Binding a DUF1636 protein with a helical minibinder

A tryptophan, the only one in the target chain, sits in a loop at our binding site, among strands and loops that offer aliphatic side chains, prolines, cysteines and arginines. The target is a DUF1636 domain-containing protein from Acidisoma, and the sequence may represent just one domain. Every structure and every effect on binding described here comes from a computational prediction, with no laboratory test behind it.

Target sequence: MANDVTPQTNLHICITCGHPDEPRPGLTLHDLVASLMTEDEPFTLRAVKCLARCGEGCSLAVTAPGKWGYLLSRLTPDLAADILTYARAYAAHETGALLPSRRPESLRHNVVVGRIPAMETAP

Starting binder, 67 residues: SIEELAMEAQRRLMAAPENVEEVYEEVKREGRKKISDPQLLKDYELQIEFVYNIVKAEAERRAAAAN

This is the structural model for those sequences.
């Protein structure tokens, strides 16, 4: 009945990571993802100021209640469409633990740099 | 293990967003006491820091929305 309401999946994109002077590739990535989103996305896009991976390219995290969360790094703004595809797949996945084959090729290897245990109170 | 220690610290941060600053200081101290290898301590601290920042940002958004 009422249990299939608004998605609680969050895509957190760091907007301060990259060279501190400029350019700000994290902000560029965030804005590109936002520009590609439609009204019915199964996740909310969130800006965050630091994901502790400055100097390793753009970073993002995906979280949802009851699902494993993941920190991805070593990304670039040109991956915005692939990141959108990944966020949709993560939101649809029961546990959040997408196998590499279920991710866009650009996000399969050497980008997952952290994970968060599943909890009902996810940020 | 250090992975288990980091995951427990992350659970604590997520469970208490209104106290996240105090919890963050506690889990940093615990890591410094329990982890002697400098590289492993750095890895632990990175793993708790990203969660802290996400929880803090969400708490700030909720506080602003409740205003």
């Amino acid at each position: 009945m009422a249990n299939d309401v608004t998605p609680q999946t969050n895509l957190h994109i760091c907007i301060t990571c990259g060279h501190p002077d400029e350019p700000r590739p994290g902000l560029t990535l965030h804005d590109l993802v936002a520009s590609l989103m439609t009204e019915d996305e199964p996740f909310t896009l969130r800006a965050v100021k630091c994901l502790a991976r400055c100097g390793e390219g753009c970073s993002l995290a995906v979280t949802a209640p009851g699902k494993w969360g993941y920190l991805l790094s070593r990304l670039t703004p040109d991956l915005a469409a692939d990141i959108l595809t990944y966020a949709r797949a993560y939101a649809a996945h029961e546990t959040g633990a997408l196998l590499p084959s279920r991710r866009p090729e650009s996000l399969r290897h050497n980008v997952v740099v952290g994970r968060i245990p599943a909890m009902e109170t996810a940020p | 293990s250090i992975e288990e220690l980091a995951m427990e610290a992350q659970r604590r941060l997520m469970a208490a967003p209104e106290n996240v600053e105090e919890v963050y200081e506690e889990v940093k101290r615990e890591g410094r006491k329990k982890i002697s290898d400098p590289q492993l301590l750095k890895d632990y601290e990175l793993q708790i820091e990203f969660v802290y920042n996400i929880v803090k940002a969400e708490a700030e958004r909720r506080a602003a929305a409740a205003n």

The binder meets the target with its first and third helices. Helix 1 lies by the target's Trp68 and the stretch from Arg115 to Pro123. Helix 3 reaches that stretch too, along with the target's His12, Leu71 and the run from Arg46 to Ala52. All replacements are in the binder, and each mutant is built on and compared with the reference, the best design so far.

Would you keep the M14K mutant or drop it? Prediction: drop it; binding suffers badly. In the reference, Met14 of helix 1 nestles against the target's Ile116, Pro117, Met119 and Pro123. With lysine, no reliable complex emerges. Lysine is similarly long and flexible, but its tip is charged, and these nonpolar neighbours probably cannot repay the cost of stripping water from it.

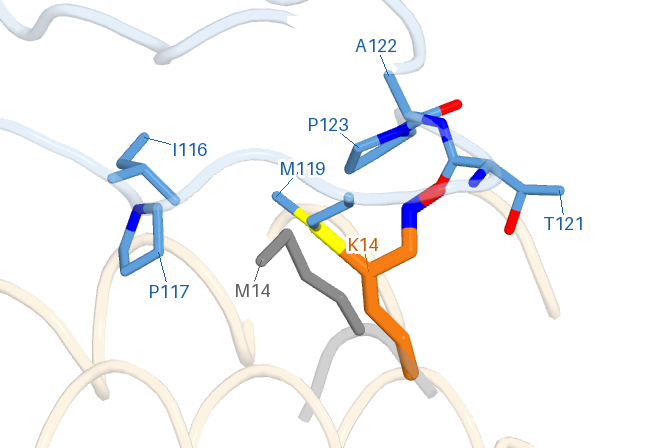
M14K near the target's Ile116, Pro117, Met119 and Pro123, with the old side chain gray, the new one orange and target residues blue. Each close-up shows one of several predicted models, with close polar atoms joined by dashes; the description keeps to bonds found in a majority of the models.

Suppose only mutants that improve binding qualify. Does R11Y? Prediction: it doesn't; binding goes far down. The binder's Arg11, in helix 1, lies along the target's Pro117 and Met119, whereas tyrosine retains only Met119. The binder's Gln47 also loses its hydrogen bond to the target's Val113 backbone. A flexible chain may follow this surface better than a rigid ring.

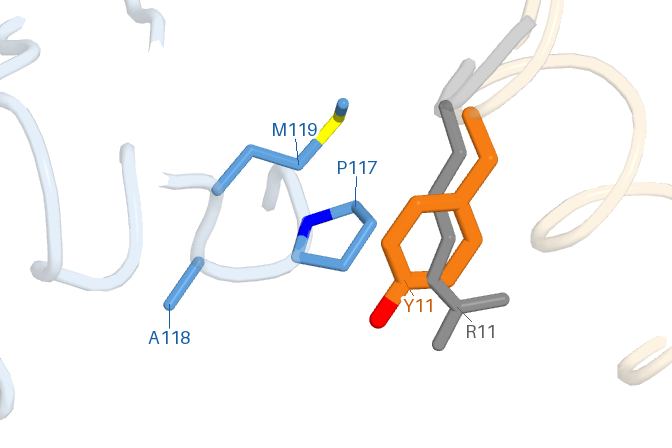
R11Y beside the target's Pro117, Ala118 and Met119.

Is there any binding penalty from Q10N, E49D, E58H and R61K together? Prediction: yes, a large one. In helix 1, Asn10 gives up Gln10's hydrogen bond to the target's Arg115 backbone and meets Met119 instead. In helix 3, Asp49 only grazes the target's Ala52, His58 leans on its Arg46, and Lys61 stays near that positive charge without Arg61's snug fit. The binder shifts, and its Glu3 loses a salt bridge to Arg115. Shorter side chains may lack the reach, though we cannot single one out.

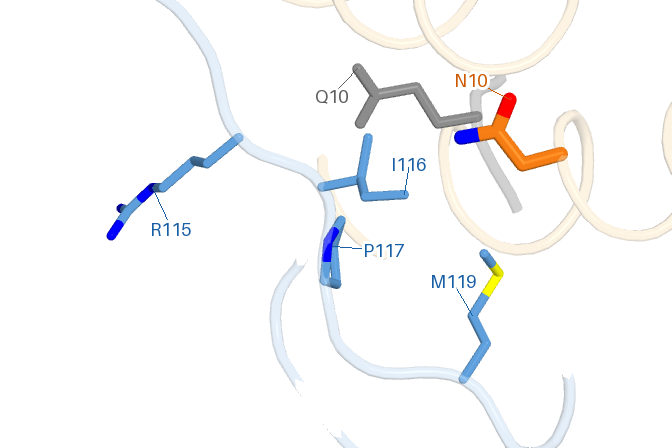
Q10N with the target's Arg115, Ile116, Pro117 and Met119.

Does R61Q compromise recognition of the target? Prediction: yes, severely. The binder's Arg61, late in helix 3, rests against the target's Arg46 despite their like charges and hydrogen-bonds to the backbone of its Ala47. Glutamine trades all this for a hydrogen bond to Arg46. Arginines can stack their flat ends together, so the original contact may be worth more than the repulsion costs.

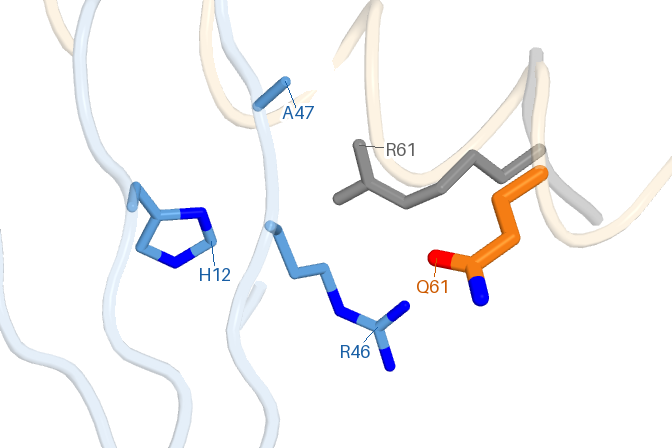
R61Q among the target's His12, Arg46 and Ala47.

Would Q10E make a stronger or a weaker candidate? Prediction: much weaker, it seems. The binder's Gln10 hydrogen-bonds to the target's Arg115 backbone and touches Pro117; with glutamate, the binder finds no dependable placement. The shapes are almost identical, but glutamate cannot donate a hydrogen bond, which would matter if the partner is a backbone carbonyl.

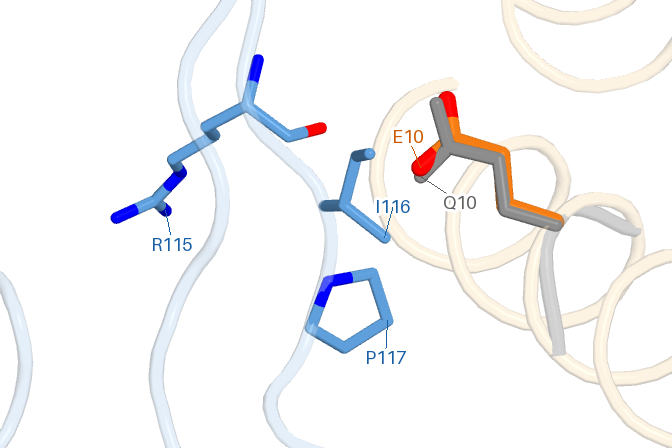
Q10E overlaid on the reference pose, beside the target's Arg115, Ile116 and Pro117.

Assume E49K, N53Q, A57V and R61H are introduced. Does binding drop? Prediction: yes, steeply. These helix 3 positions face the target's Ala52, Cys50, Val48 and Arg46 respectively. One charge is reversed, two side chains grow and Arg61 is removed. No trustworthy complex results, so contacts cannot tell us which replacement is responsible.

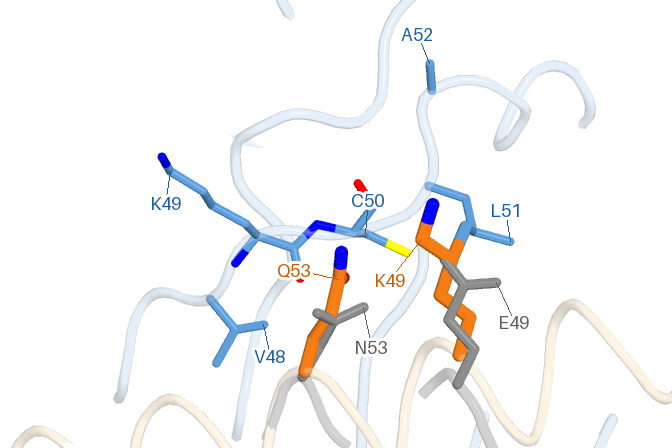
N53Q and E49K along the target's Val48, Lys49, Cys50, Leu51 and Ala52.

Would you keep or drop Q47E? Prediction: drop it; binding suffers greatly. The binder's Gln47, in helix 3, hydrogen-bonds to the target's Val113 backbone, and the mutant has no convincing way to dock. As at binder position 10, an acid in place of an amide may set a negative charge against backbone oxygens.

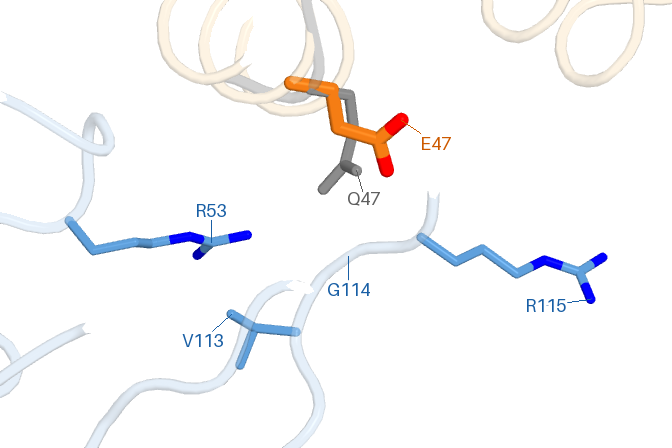
Q47E overlaid on the reference pose, near the target's Val113, Gly114 and Arg115.

Does N53A qualify as an improvement? Prediction: it doesn't; binding falls sharply. The binder's Asn53, midway along helix 3, touches the target's Cys50 and hydrogen-bonds to its backbone. Alanine merely brushes that loop. The binder moves, and its Glu3 and Gln10 both let go of the target's Arg115. A methyl group seems too small to hold this edge in position.

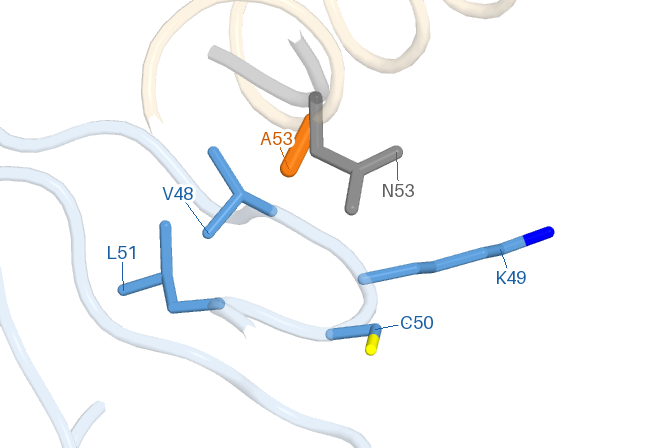
N53A next to the target's Val48, Lys49, Cys50 and Leu51.

Any binding penalty from E22A, Q47M, F50E and I54E? Prediction: yes, a heavy one. The binder's Glu22, in helix 2, has no lasting contact with the target, and methionine lacks Gln47's amide. The binder's Phe50 covers the target's Leu51, Leu71 and Ile116, while Ile54 meets its His12, Leu51 and Pro123. The mutant yields no credible complex. Acids on this largely nonpolar surface are a plausible cause, though they are not tested alone.

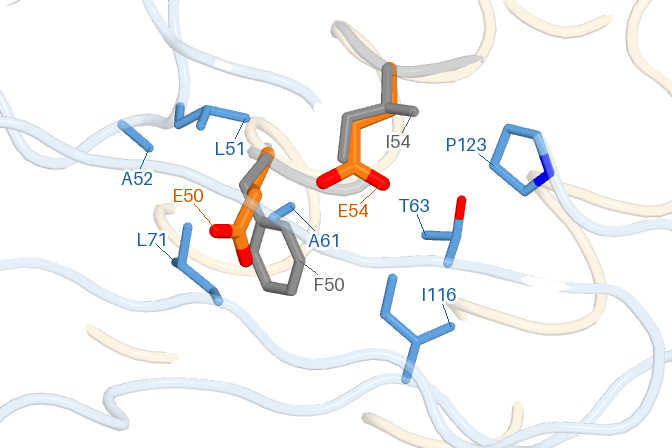
F50E and I54E overlaid on the reference pose, near the target's Leu51, Leu71, Ile116 and Pro123.

Does R61D compromise recognition? Prediction: yes, seriously. Aspartate might seem a natural partner for the target's Arg46, yet it forms none of Arg61's contacts, nor any stable new one. The binder slides, and its Phe50 and Ile54 leave the target's Leu51. An opposite charge is presumably little use on a side chain too short to reach.

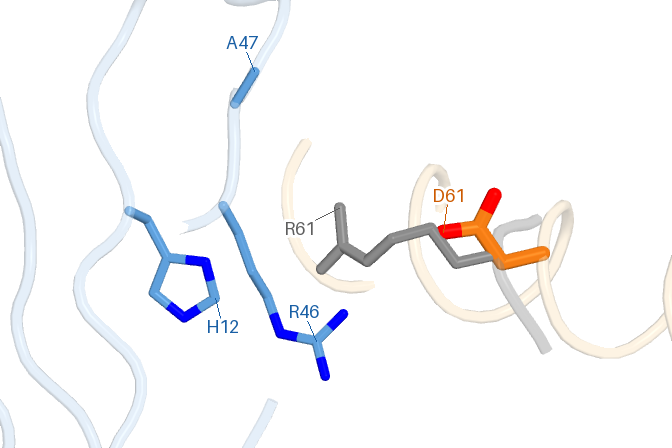
R61D with the target's His12, Arg46 and Ala47.

Is E49S a stronger or a weaker candidate? Prediction: stronger, it seems, and it becomes the reference. The binder's Glu49 presses on the target's Ala52, while serine just skims the loop from Cys50 to Ala52. Elsewhere, the binder's Gln10 gains the target's Ile116, Asp43 gains Val113 and Leu46 gains Leu71, although Gln47 loses its hydrogen bond.

The binder's Phe50 leaves the target's Leu51 and Ile116, and now sits among His12, Cys14, Val48, Ser59, Leu60, Ala61 and Leu71. A small, neutral residue at the rim may let helix 3 settle more comfortably.

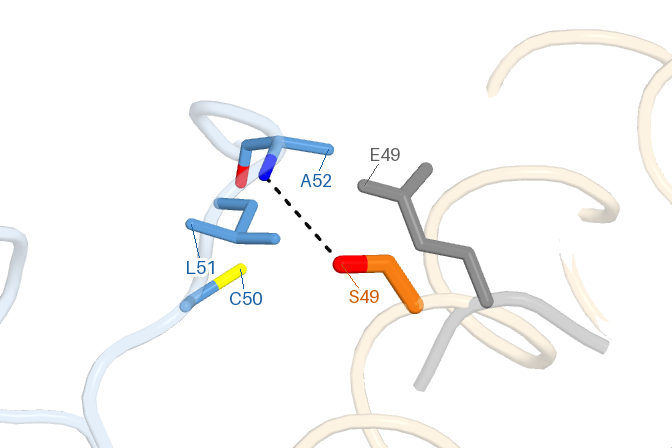
E49S beside the target's Cys50, Leu51 and Ala52.

Assume we introduce M7A, Q47M, S49E and F50E. Does binding drop? Prediction: yes, drastically, with no reliable docking arrangement. Alanine removes most of the side chain that the binder's Met7 lays against the target's Trp68 and Pro117. Methionine displaces Gln47 beside the target's Leu71 and Val113, Ser49 reverts, and an acid replaces the enclosed Phe50. That burial of charge is a likely culprit, but the others may contribute.

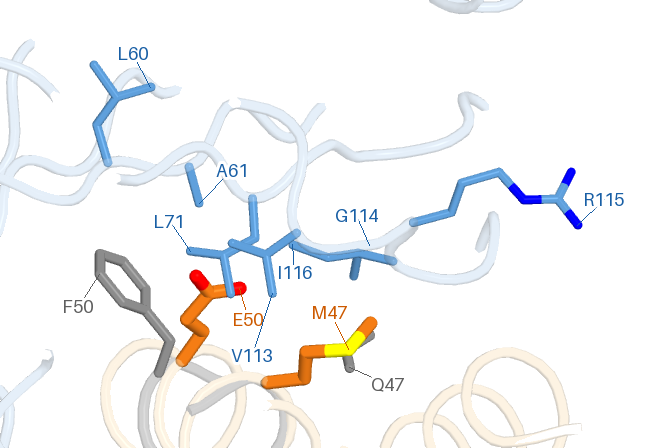
F50E and Q47M overlaid on the reference pose, near the target's Leu60, Ala61, Leu71 and Val113.

Would you keep or drop the mutant with Q10H, R11K, F50Y and I54L? Prediction: drop it; binding suffers. The binder's Lys11 preserves Arg11's contacts, and Leu54 keeps Ile54's while adding the target's Ala61. His10, however, loses the bond to the target's Arg115 backbone. Tyr50 hydrogen-bonds to the target's Leu60 backbone but gives up much of Phe50's packing. Even conservative replacements may together loosen a close fit.

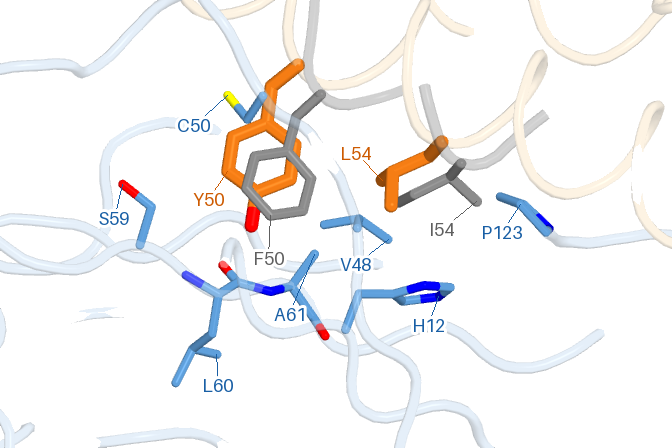
F50Y and I54L among the target's His12, Val48, Ser59, Leu60, Ala61 and Pro123.

Does the combination of Q10G, M14W, Y52L and R61Y qualify as an improvement? Prediction: it doesn't; binding goes far down. The binder's Gly10 has no side chain to offer the target's Arg115, and Trp14 keeps Met119 but loses Ile116 and Pro117. The binder's Tyr61 still meets the target's Arg46, and binder position 52 stays out of steady contact. The pose moves, perhaps because helix 1 has lost much of its grip.

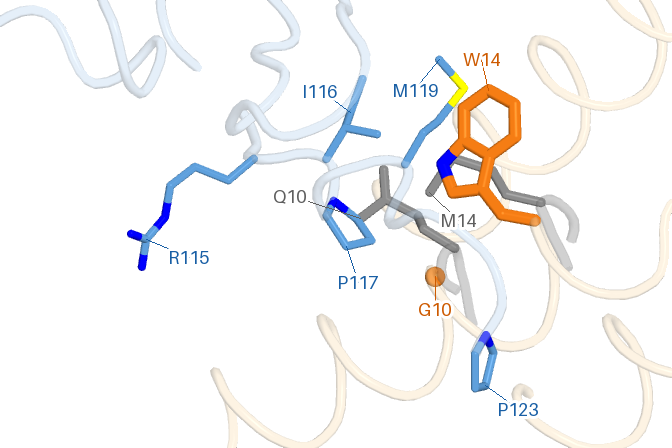
M14W and Q10G by the target's Arg115, Ile116, Pro117 and Met119.

Is there a binding penalty from Q47Y, F50Y, N53L and R61W? Prediction: yes, a severe one. Rings replace the binder's Gln47 beside the target's Leu71 and its Arg61 beside Arg46, and Phe50 gains a hydroxyl. Leucine cannot make the hydrogen bond that Asn53 now forms with the target's Lys49 backbone. Crowding is possible, but without a credible complex the cause stays open.

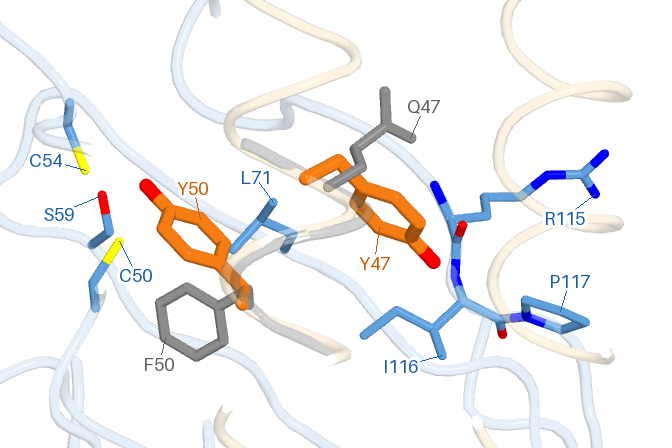
F50Y and Q47Y overlaid on the reference pose, near the target's Cys50, Ser59, Leu71 and Arg115.

Does A15L compromise recognition? Prediction: yes, it does. The binder's Ala15, in helix 1, hardly reaches the target's Met119, and leucine makes full contact. Meanwhile, the binder's Gln10 loses its hydrogen bond to the target's Arg115 backbone. The extra bulk may nudge the helix, buying a peripheral contact at the expense of a more useful one.

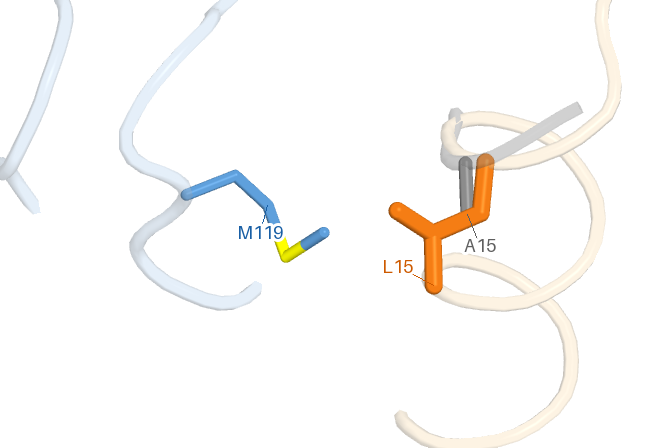
A15L next to the target's Met119.

Would S49E, F50Q, V51T and I54L give a stronger or a weaker candidate? Prediction: far weaker, it seems. The binder's Gln50 hydrogen-bonds to the target's Ser59 and Ser73 but keeps only Leu71 from Phe50's packing. Thr51 loosens Val51's hold on the target's Ile116, Glu49 finds no steady partner, and Leu54 again adds Ala61. New polar bonds apparently fail to compensate for lost nonpolar contact, though the effects are entangled.

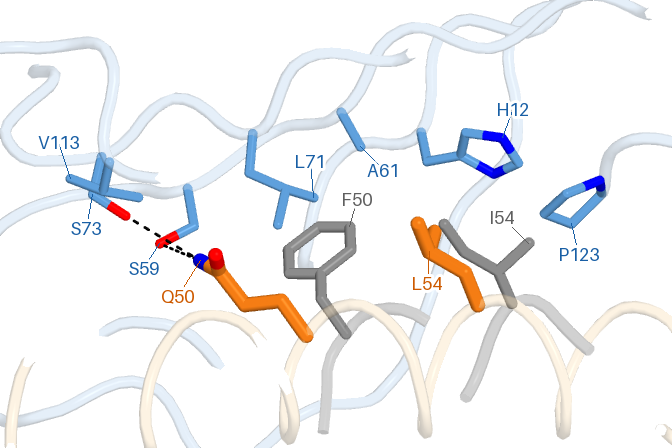
F50Q and I54L near the target's His12, Ser59, Ala61, Leu71 and Ser73.

Assume D43A, Q47R, S49E and N53E are introduced. Does binding drop? Prediction: yes, a long way. The binder's Ala43 loses Asp43's contact with the target's Val113. Arg47 keeps Gln47's contacts and bonds to the target's Arg115 backbone. Glu49 bonds to the backbone of the target's Leu51 and Ala52, and Glu53 lies along its Val48 and Lys49 without Asn53's hydrogen bond. In helix 1, Glu3 and Gln10 lose their links to Arg115, so the gains along helix 3 may come at that helix's expense.

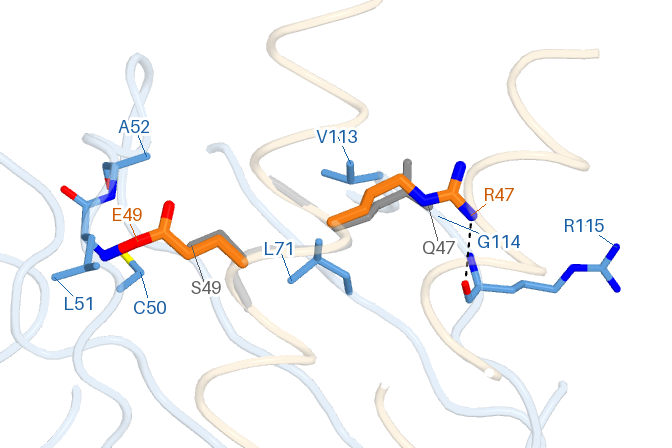
Q47R and S49E with the target's Cys50, Leu51, Ala52, Leu71, Val113 and Arg115.

Would you keep or drop the mutant with E4D, D43N, Q47R and N53E? Prediction: keep it; binding improves, and it becomes the reference. The binder's Asn43 turns a simple contact with the target's Val113 into a backbone hydrogen bond. Arg47 and Glu53 make the same contacts as in the previous mutant, and position 4 still has no steady partner. The binder's Glu3 again loses its salt bridge, but Gln10 keeps its bond to the target's Arg115.

Since Q47R and N53E occur in both mutants, the contrast lies with binder positions 4, 43 and 49. Asn43 and the retained Ser49 are the likelier reasons, though this comparison cannot separate them.

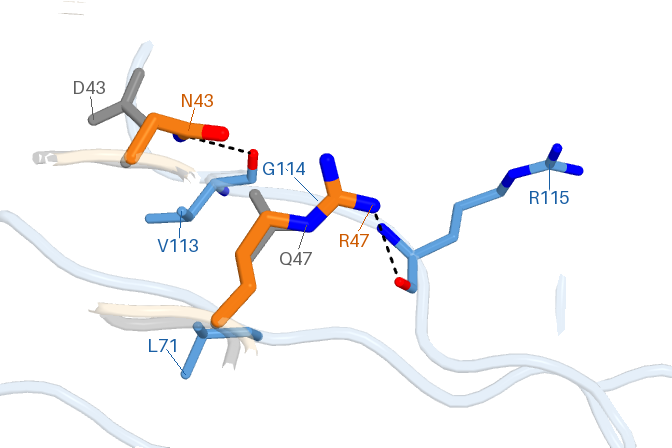
Q47R and D43N beside the target's Leu71, Val113, Gly114 and Arg115.

The best design overall carries E4D, D43N, Q47R, E49S and N53E. It is predicted to bind better than the starting design, and its modelled interface is a confident one.

Final binder: SIEDLAMEAQRRLMAAPENVEEVYEEVKREGRKKISDPQLLKNYELRISFVYEIVKAEAERRAAAAN

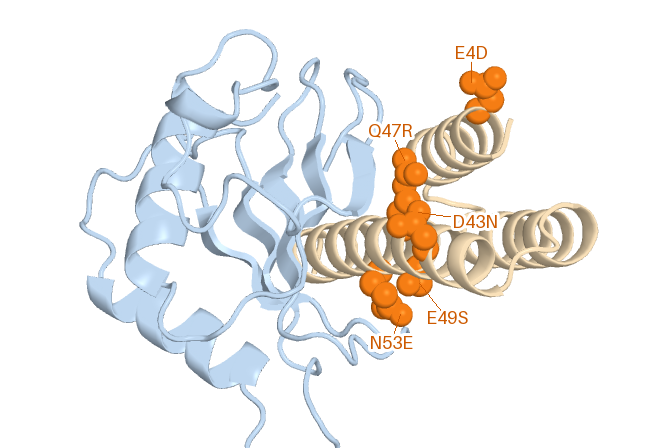
The whole final complex, with the target pale blue, the binder pale orange and side chains that differ from the start as orange spheres.

So what does this target want from a binder? The predictions favor a nonpolar centre: Phe50 seated among the target's His12, Val48, Leu60, Ala61 and Leu71, flanked by the binder's Val51 and Ile54. On helix 1, they favor Met7, Arg11 and Met14, flexible chains that cover the target's Trp68 and the stretch from Ile116 to Pro123.

Around that centre, they favor hydrogen-bond donors facing the target's backbone: Gln10 and Arg47 at Arg115, and Asn43 at Val113, the latter two supported only in combination. Binder position 49 does best with a small, neutral serine, position 53 with a polar side chain longer than alanine, and position 61 with arginine, despite the target's Arg46 next to it.

The predictions argue against lysine at binder position 14, acids at 10, 47 and 61, tyrosine at 11, extra bulk at 15 and, on evidence from combined replacements, polar groups at 50. They also caution against adding a local contact when the price is a hold elsewhere on the target.